# Side-chain replacements in a nanobody against a bacterial MoaD/ThiS family protein

Target, a MoaD/ThiS family protein from Bacteria: MHIVVRLHGSFRVGRFREELRPYPEGTTAAQVVLDLDIPLNQPDIVIVNDERATLDRVLRDGDLLALFPLVAGG

Starting nanobody, numbered sequentially rather than by an antibody scheme: QVQLQESGGGLVQAGGSLRLSCAVSGITFSNYRWYWYRQAPGKQRELVAIILTDGTTLYADSAKGRFTISRDNTKNTVYLQMDNLKPEDTAVYYCNARGGSSDYWGQGTQVTVSS

This is the structural model for those sequences.
Amino acid sequence: MHIVVRLHGSFRVGRFREELRPYPEGTTAAQVVLDLDIPLNQPDIVIVNDERATLDRVLRDGDLLALFPLVAGG
Amino acid sequence: QVQLQESGGGLVQAGGSLRLSCAVSGITFSNYRWYWYRQAPGKQRELVAIILTDGTTLYADSAKGRFTISRDNTKNTVYLQMDNLKPEDTAVYYCNARGGSSDYWGQGTQVTVSS
Repeated sequence: MHIVVRLHGSFRVGRFREELRPYPEGTTAAQVVLDLDIPLNQPDIVIVNDERATLDRVLRDGDLLALFPLVAGG
Repeated sequence: QVQLQESGGGLVQAGGSLRLSCAVSGITFSNYRWYWYRQAPGKQRELVAIILTDGTTLYADSAKGRFTISRDNTKNTVYLQMDNLKPEDTAVYYCNARGGSSDYWGQGTQVTVSS
């Protein structure tokens, strides 16, 4: 299956803005985050399609996964 | 009622070009992500190209550099321009709309590429 991955903020540095990526069926958002060498505690907001989700979300073919880092200012 | 109707398929020689169209009615066209899928005989359906609601386009590796997805929001139509076609591109091509929990499919159009 293929997932559209859209990265925001610092996640783009050394990576990409958006990319269509192949993954096995049953892949979770957490597994995509780890595949991108992003520590699991760095995504602050996870969006699947148009809905806020958690990292345990099982993805379907063609899903749009958007990842937003913690915003400085805390 | 929602209708997605593909057209523009046919028989073409290797190296040739085709332009597929997906005419759409019954939904608010601009609120959807638009996908082209294809399915060859005996194979699983595979994603070819996507256009997101903001107009960003993405392509599977098999389509990069040869296929271009586009849309015309005023005509409620999605396109797939296919260039430098290969026999491996032979398949039924489907347009697909996704938005919220909705997932709509067209009936498909046959593309056959002869060597």

All structures and binding outcomes here are computed predictions, and none has been measured.

## CDR1 and CDR2

If the binder takes on Y59L, its engagement with the target will likely be preserved. Tyrosine and leucine at this CDR2 position both only graze target L20, so little seems to depend on the choice. Binder L58 gains contact with target L20 to no evident benefit, and the starting design remains the reference.

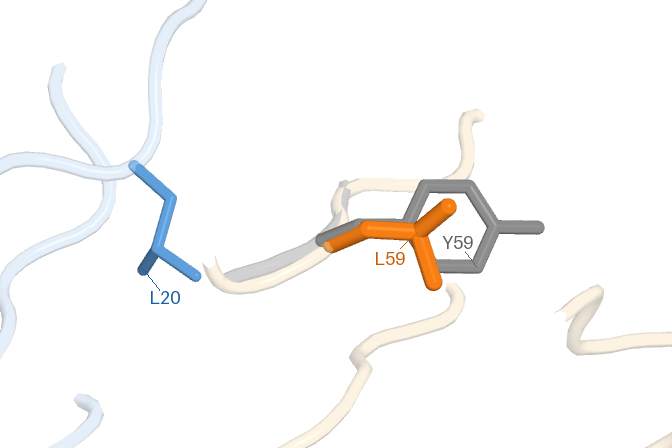
Y59L beside target L20, with the old side chain gray, the new one orange and target residues blue, as in all close-ups. Each close-up shows one of several predicted models, with close polar atoms joined by dashes; a bond that most other predictions lack is treated as absent in the text.

R33K+L58E is expected to weaken binding greatly. In the reference, R33 of CDR1 hydrogen-bonds to target N49 and forms a salt bridge with D50, while L58 of CDR2 rests against target V4, E18 and E19. The variant cannot be placed reliably, so its contacts are unknown. A carboxylate near target E18 and E19 could be repelled, but either replacement may be responsible.

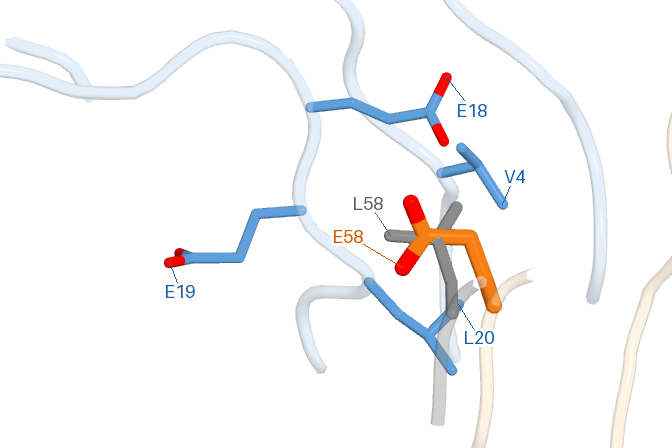
L58E with target V4, E18, E19 and L20.

Y35S+I50Y is a predicted regression from the reference. Y35 of CDR1 lies against target G62 and hydrogen-bonds to its backbone, whereas the small serine makes no lasting contact. In CDR2, I50 only skims target V4 and L20; the new tyrosine meets V4 and G62 and takes over the backbone hydrogen bond. Supplying that bond from position 50 apparently does not make up for the combined change.

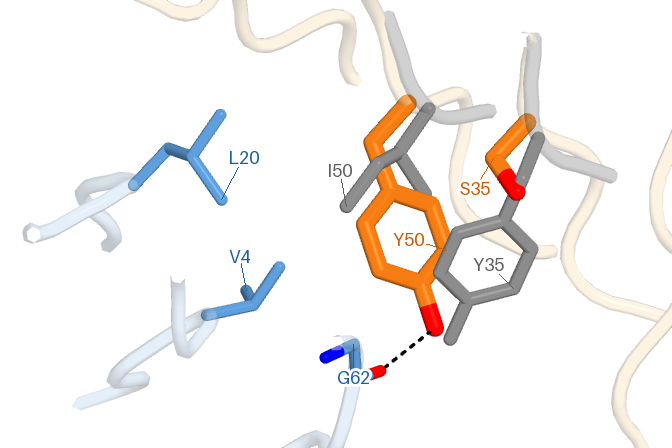
I50Y and Y35S with target V4, L20 and G62.

With Y35R+G100Y, affinity for the target will probably fall sharply. The variant puts a charge in place of the ring against target G62, and adds bulk at a CDR3 glycine that lightly touches target D50. No dependable binding arrangement emerges, so the contacts cannot explain the loss or divide it between the replacements.

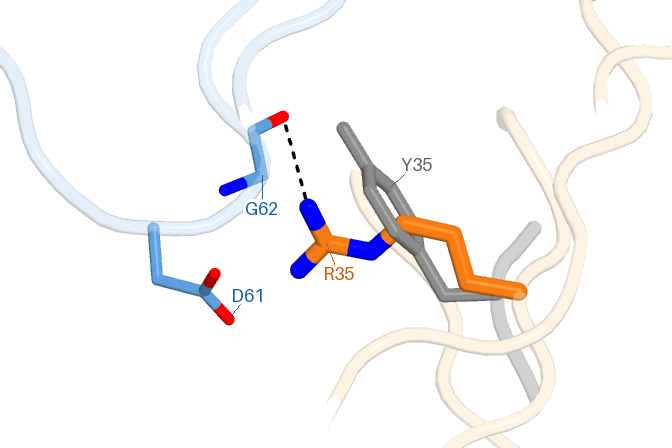
Y35R with target D61 and G62.

If the binder carries L52D+D54L in CDR2, its engagement will likely be severely impaired. D54 forms a salt bridge with target R6, and leucine in its place loses steady contact with the target. L52 only brushes target V4 and R6; aspartate there picks up the bridge to R6 but also sits near the negative target E18. Binder T56 loses its packing with that glutamate. The acid seems better placed at 54, where it reaches the arginine without this repulsion.

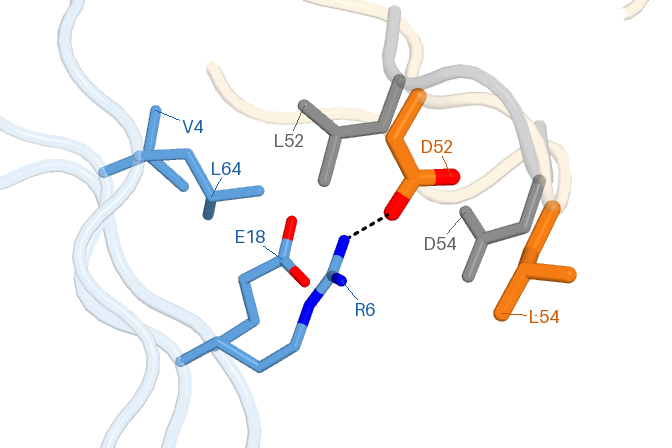
L52D and D54L with target V4, R6, E18 and L64.

## CDR3 and positions in the other loops

G99R is expected to improve binding. The CDR3 glycine has no consistent target contact, and the arginine just reaches target D50. A positive charge plausibly suits this acidic loop, which also carries E51, although so light a contact explains the gain only in part. The G99R variant becomes the reference.

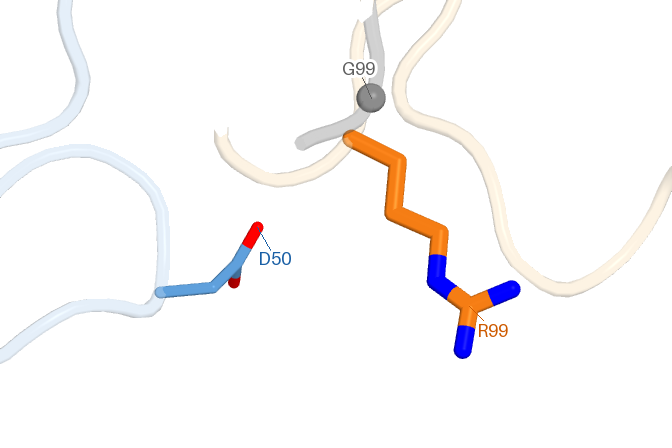
G99R beside target D50.

Y35S+R98H is predicted to fall far behind the new reference. S35 again gives up the contacts with target G62. In CDR3, R98 hydrogen-bonds to the backbone of target D61, while the shorter histidine only grazes N49. Binder I50 and L52 settle against target V4, but the weakened hold on the target's D61–G62 segment probably outweighs this. Neither replacement is tested alone.

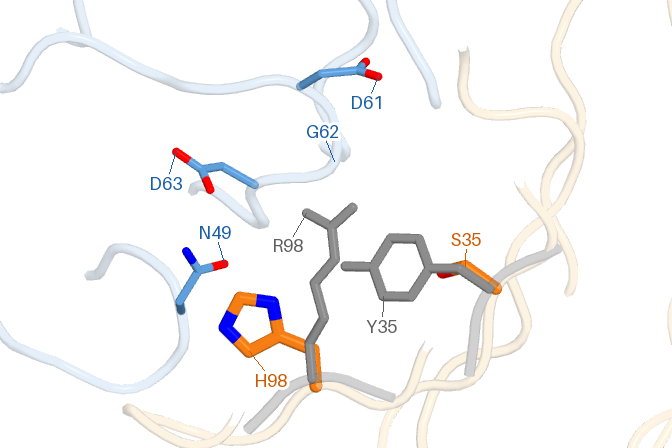
R98H and Y35S with target N49, D61, G62 and D63.

With R33N, affinity will probably decrease. In this reference, R33 hydrogen-bonds to target N49, pairs with D50 and lies against L64. Asparagine appears too short for the role, keeping only faint contact with D50 and L64. Elsewhere, binder R98 gains a salt bridge with target D63 but approaches the like-charged R60, and the backbone of binder G100 loses its hydrogen bond to target D50.

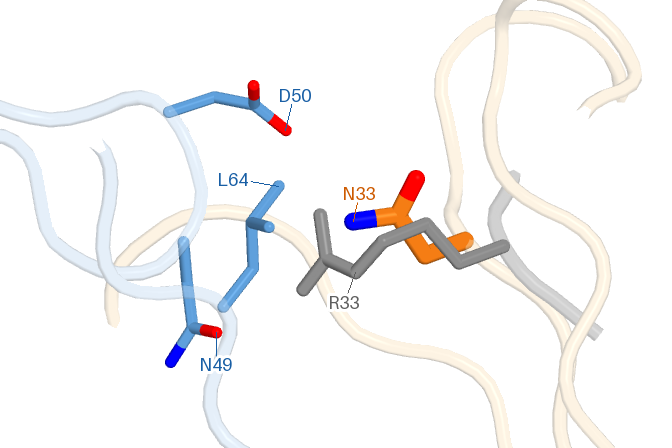
R33N with target N49, D50 and L64.

If the binder takes on Y59H+R99K, its engagement will likely be unchanged. H59 skims target L20 as the tyrosine does, and K99 keeps both the positive charge and the light contact with target D50. This fits the idea that charge matters more than exact shape at 99. The reference still carries G99R alone.

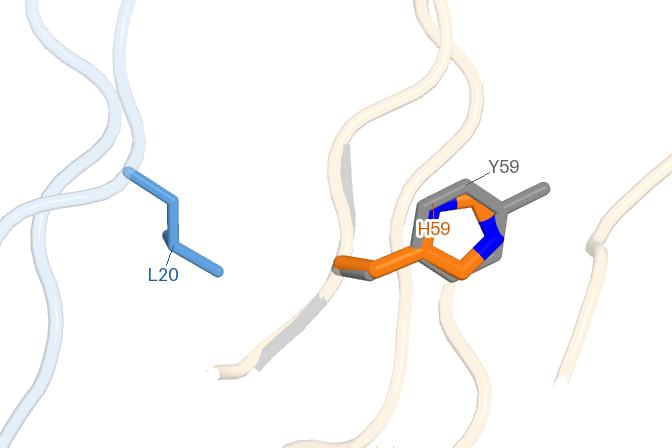
Y59H beside target L20.

## CDR2 against the target's strands

L58N is expected to leave binding about as it is. Leucine lies against target V4, E18 and E19, while asparagine contacts V4, E18 and L20 and adds a hydrogen bond to E18. That bond may offset the lost packing of binder T56 with target E18 and of binder R33 with target L64. Position 58 evidently need not be hydrophobic, but the variant is not carried forward.

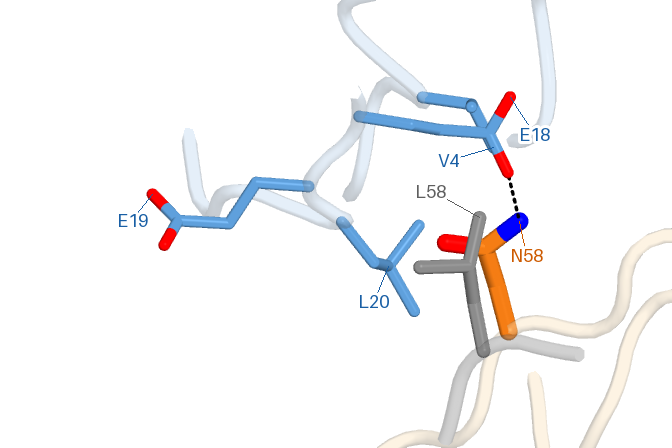
L58N with target V4, E18, E19 and L20.

T56L+L58I is a large predicted regression. L56 touches target E18 as the threonine does, but lacks the hydroxyl that bonds to target R6 in the starting model. I58 keeps contact with target V4 and loses E18 and E19, perhaps because branching near the backbone alters its fit. Either change could account for the decline.

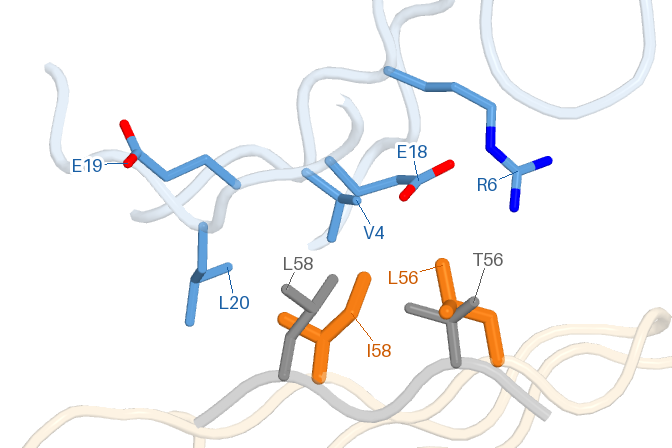
L58I and T56L with target V4, R6, E18, E19 and L20.

With L52E+S101V, affinity will probably drop. Like the earlier aspartate, E52 forms a salt bridge with target R6 while lying close to the negative E18. Binder D54 loses its own bridge to R6, so an interaction is exchanged rather than added. In CDR3, serine and valine at 101 both only graze target E51. The contacts therefore point toward position 52, though they do not clear V101.

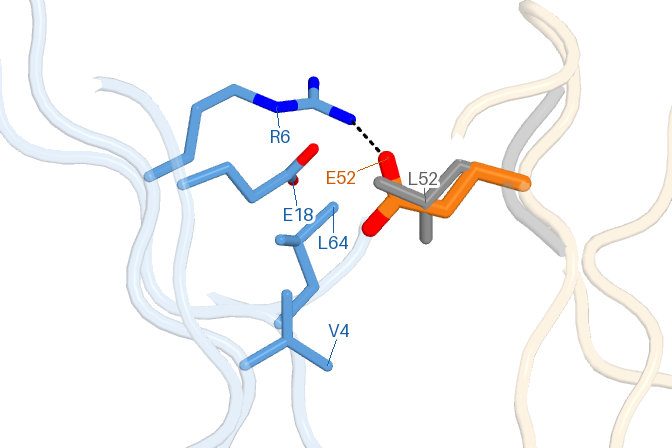
L52E with target V4, R6, E18 and L64.

If the binder carries D54T+L58W, its engagement will likely be much weaker. The uncharged T54 cannot form the salt bridge with target R6 and makes no stable contact. W58 covers target V4, E18 and L20 in place of V4, E18 and E19. The missing bridge is a plausible cause, as it recurs among the weaker variants, but the bulky tryptophan may also contribute.

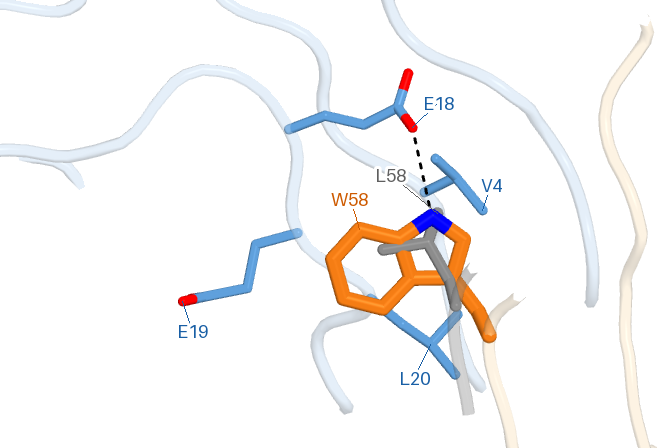
L58W with target V4, E18, E19 and L20.

## Contacts across the three loops

R33Q is expected to have little effect on binding. Glutamine gives up the salt bridge with target D50 but keeps the hydrogen bond to N49 and the contact with L64. Binder L52 also meets target L64, and framework Y37 gains a hydrogen bond to the backbone of target D61. Comparison with R33N suggests that reaching target N49 matters more than carrying a charge. The reference is unchanged.

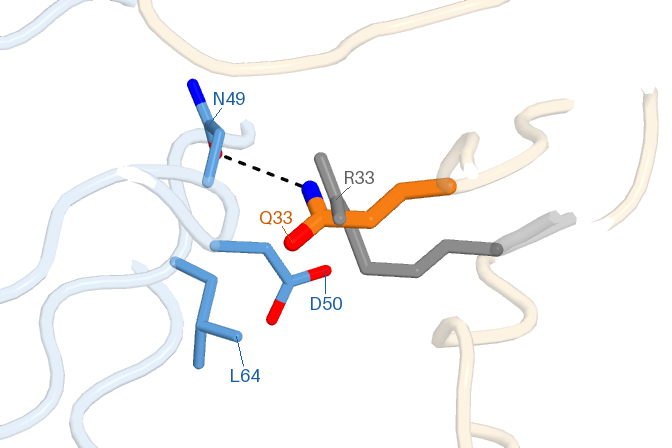
R33Q with target N49, D50 and L64.

R33Q+L58N is a predicted improvement on the reference, although each replacement is neutral alone. Q33 again holds target N49 and L64, and N58 trades some of the leucine's packing for a hydrogen bond to target E18 while staying against V4. The new contacts of binder Y37 and L52 recur, and binder T53 now hydrogen-bonds to target D50, the arginine's former partner. That bond appears with neither single replacement and may reflect a small shift that requires both. The pair joins G99R in the reference.

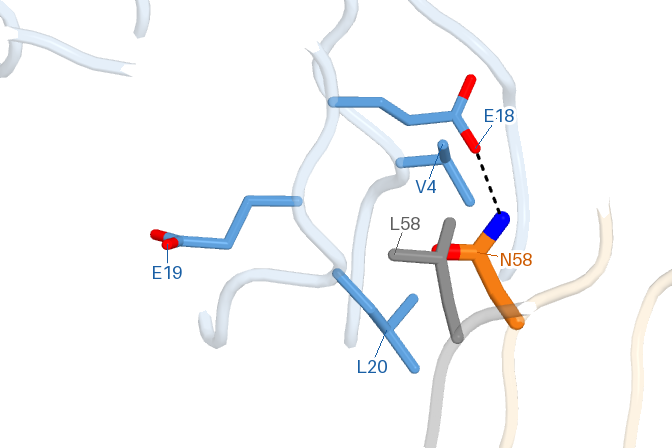
L58N with target V4, E18, E19 and L20.

With Y35L+S101R, affinity will probably increase. L35 loses the tyrosine's hydrogen bond but, unlike serine, stays against target G62, and binder Q33 now bonds to that backbone while leaving target L64. S101 hydrogen-bonds to target R57 in this reference; R101 instead lies along R57 and keeps the backbone hydrogen bond to target R60. Arginines can stack despite their like charges, which may explain why the pairing is tolerated. Both replacements are kept, and neither can be credited separately.

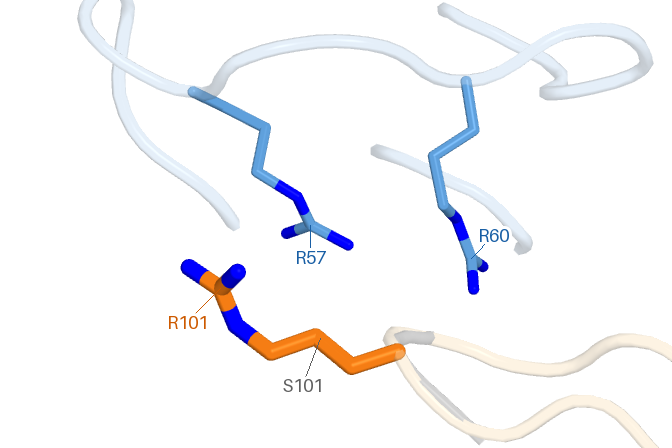
S101R with target R57 and R60.

## The complete interface

The best design carries R33Q+Y35L+L58N+G99R+S101R. It is predicted to bind far better than the starting nanobody, and its interface is modelled with confidence.

Final sequence: QVQLQESGGGLVQAGGSLRLSCAVSGITFSNYQWLWYRQAPGKQRELVAIILTDGTTNYADSAKGRFTISRDNTKNTVYLQMDNLKPEDTAVYYCNARRGRSDYWGQGTQVTVSS

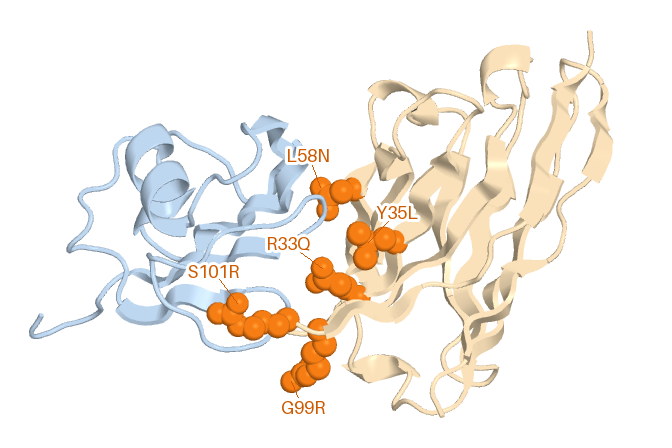
The whole final complex, with the target pale blue, the binder pale orange and side chains that differ from the start as orange spheres.

Along the target's strands, the predictions favor an acid at binder position 54 to pair with target R6, a hydroxyl at 56 that bonds to target R6 and E18, and a compact amide at 58 between target V4 and E18, combined with Q33. Binder L47 and L52 supply hydrophobic contact with target L20 and L64, while position 59 tolerates each replacement tried.

At the target's loops, they favor a side chain at 33 long enough to hydrogen-bond to target N49, and enough nonpolar bulk at 35 to cover target G62. Binder Y37 and R98 hold target D61, R98 also pairs with D63, and binder T53 bonds to target D50. A basic residue suits position 99, where arginine forms a salt bridge with target E51 in the final model. The backbone at binder G100 and R101 bonds to the target around N49, R57 and R60, and binder D103 pairs with target R60.

The predictions disfavor asparagine at 33. They also argue against acids at 52 or 58 near target E18, loss of the acid at 54, serine or arginine at 35, histidine at 98, bulk at 100, and L56, I58 or W58, although these warnings all come from paired replacements.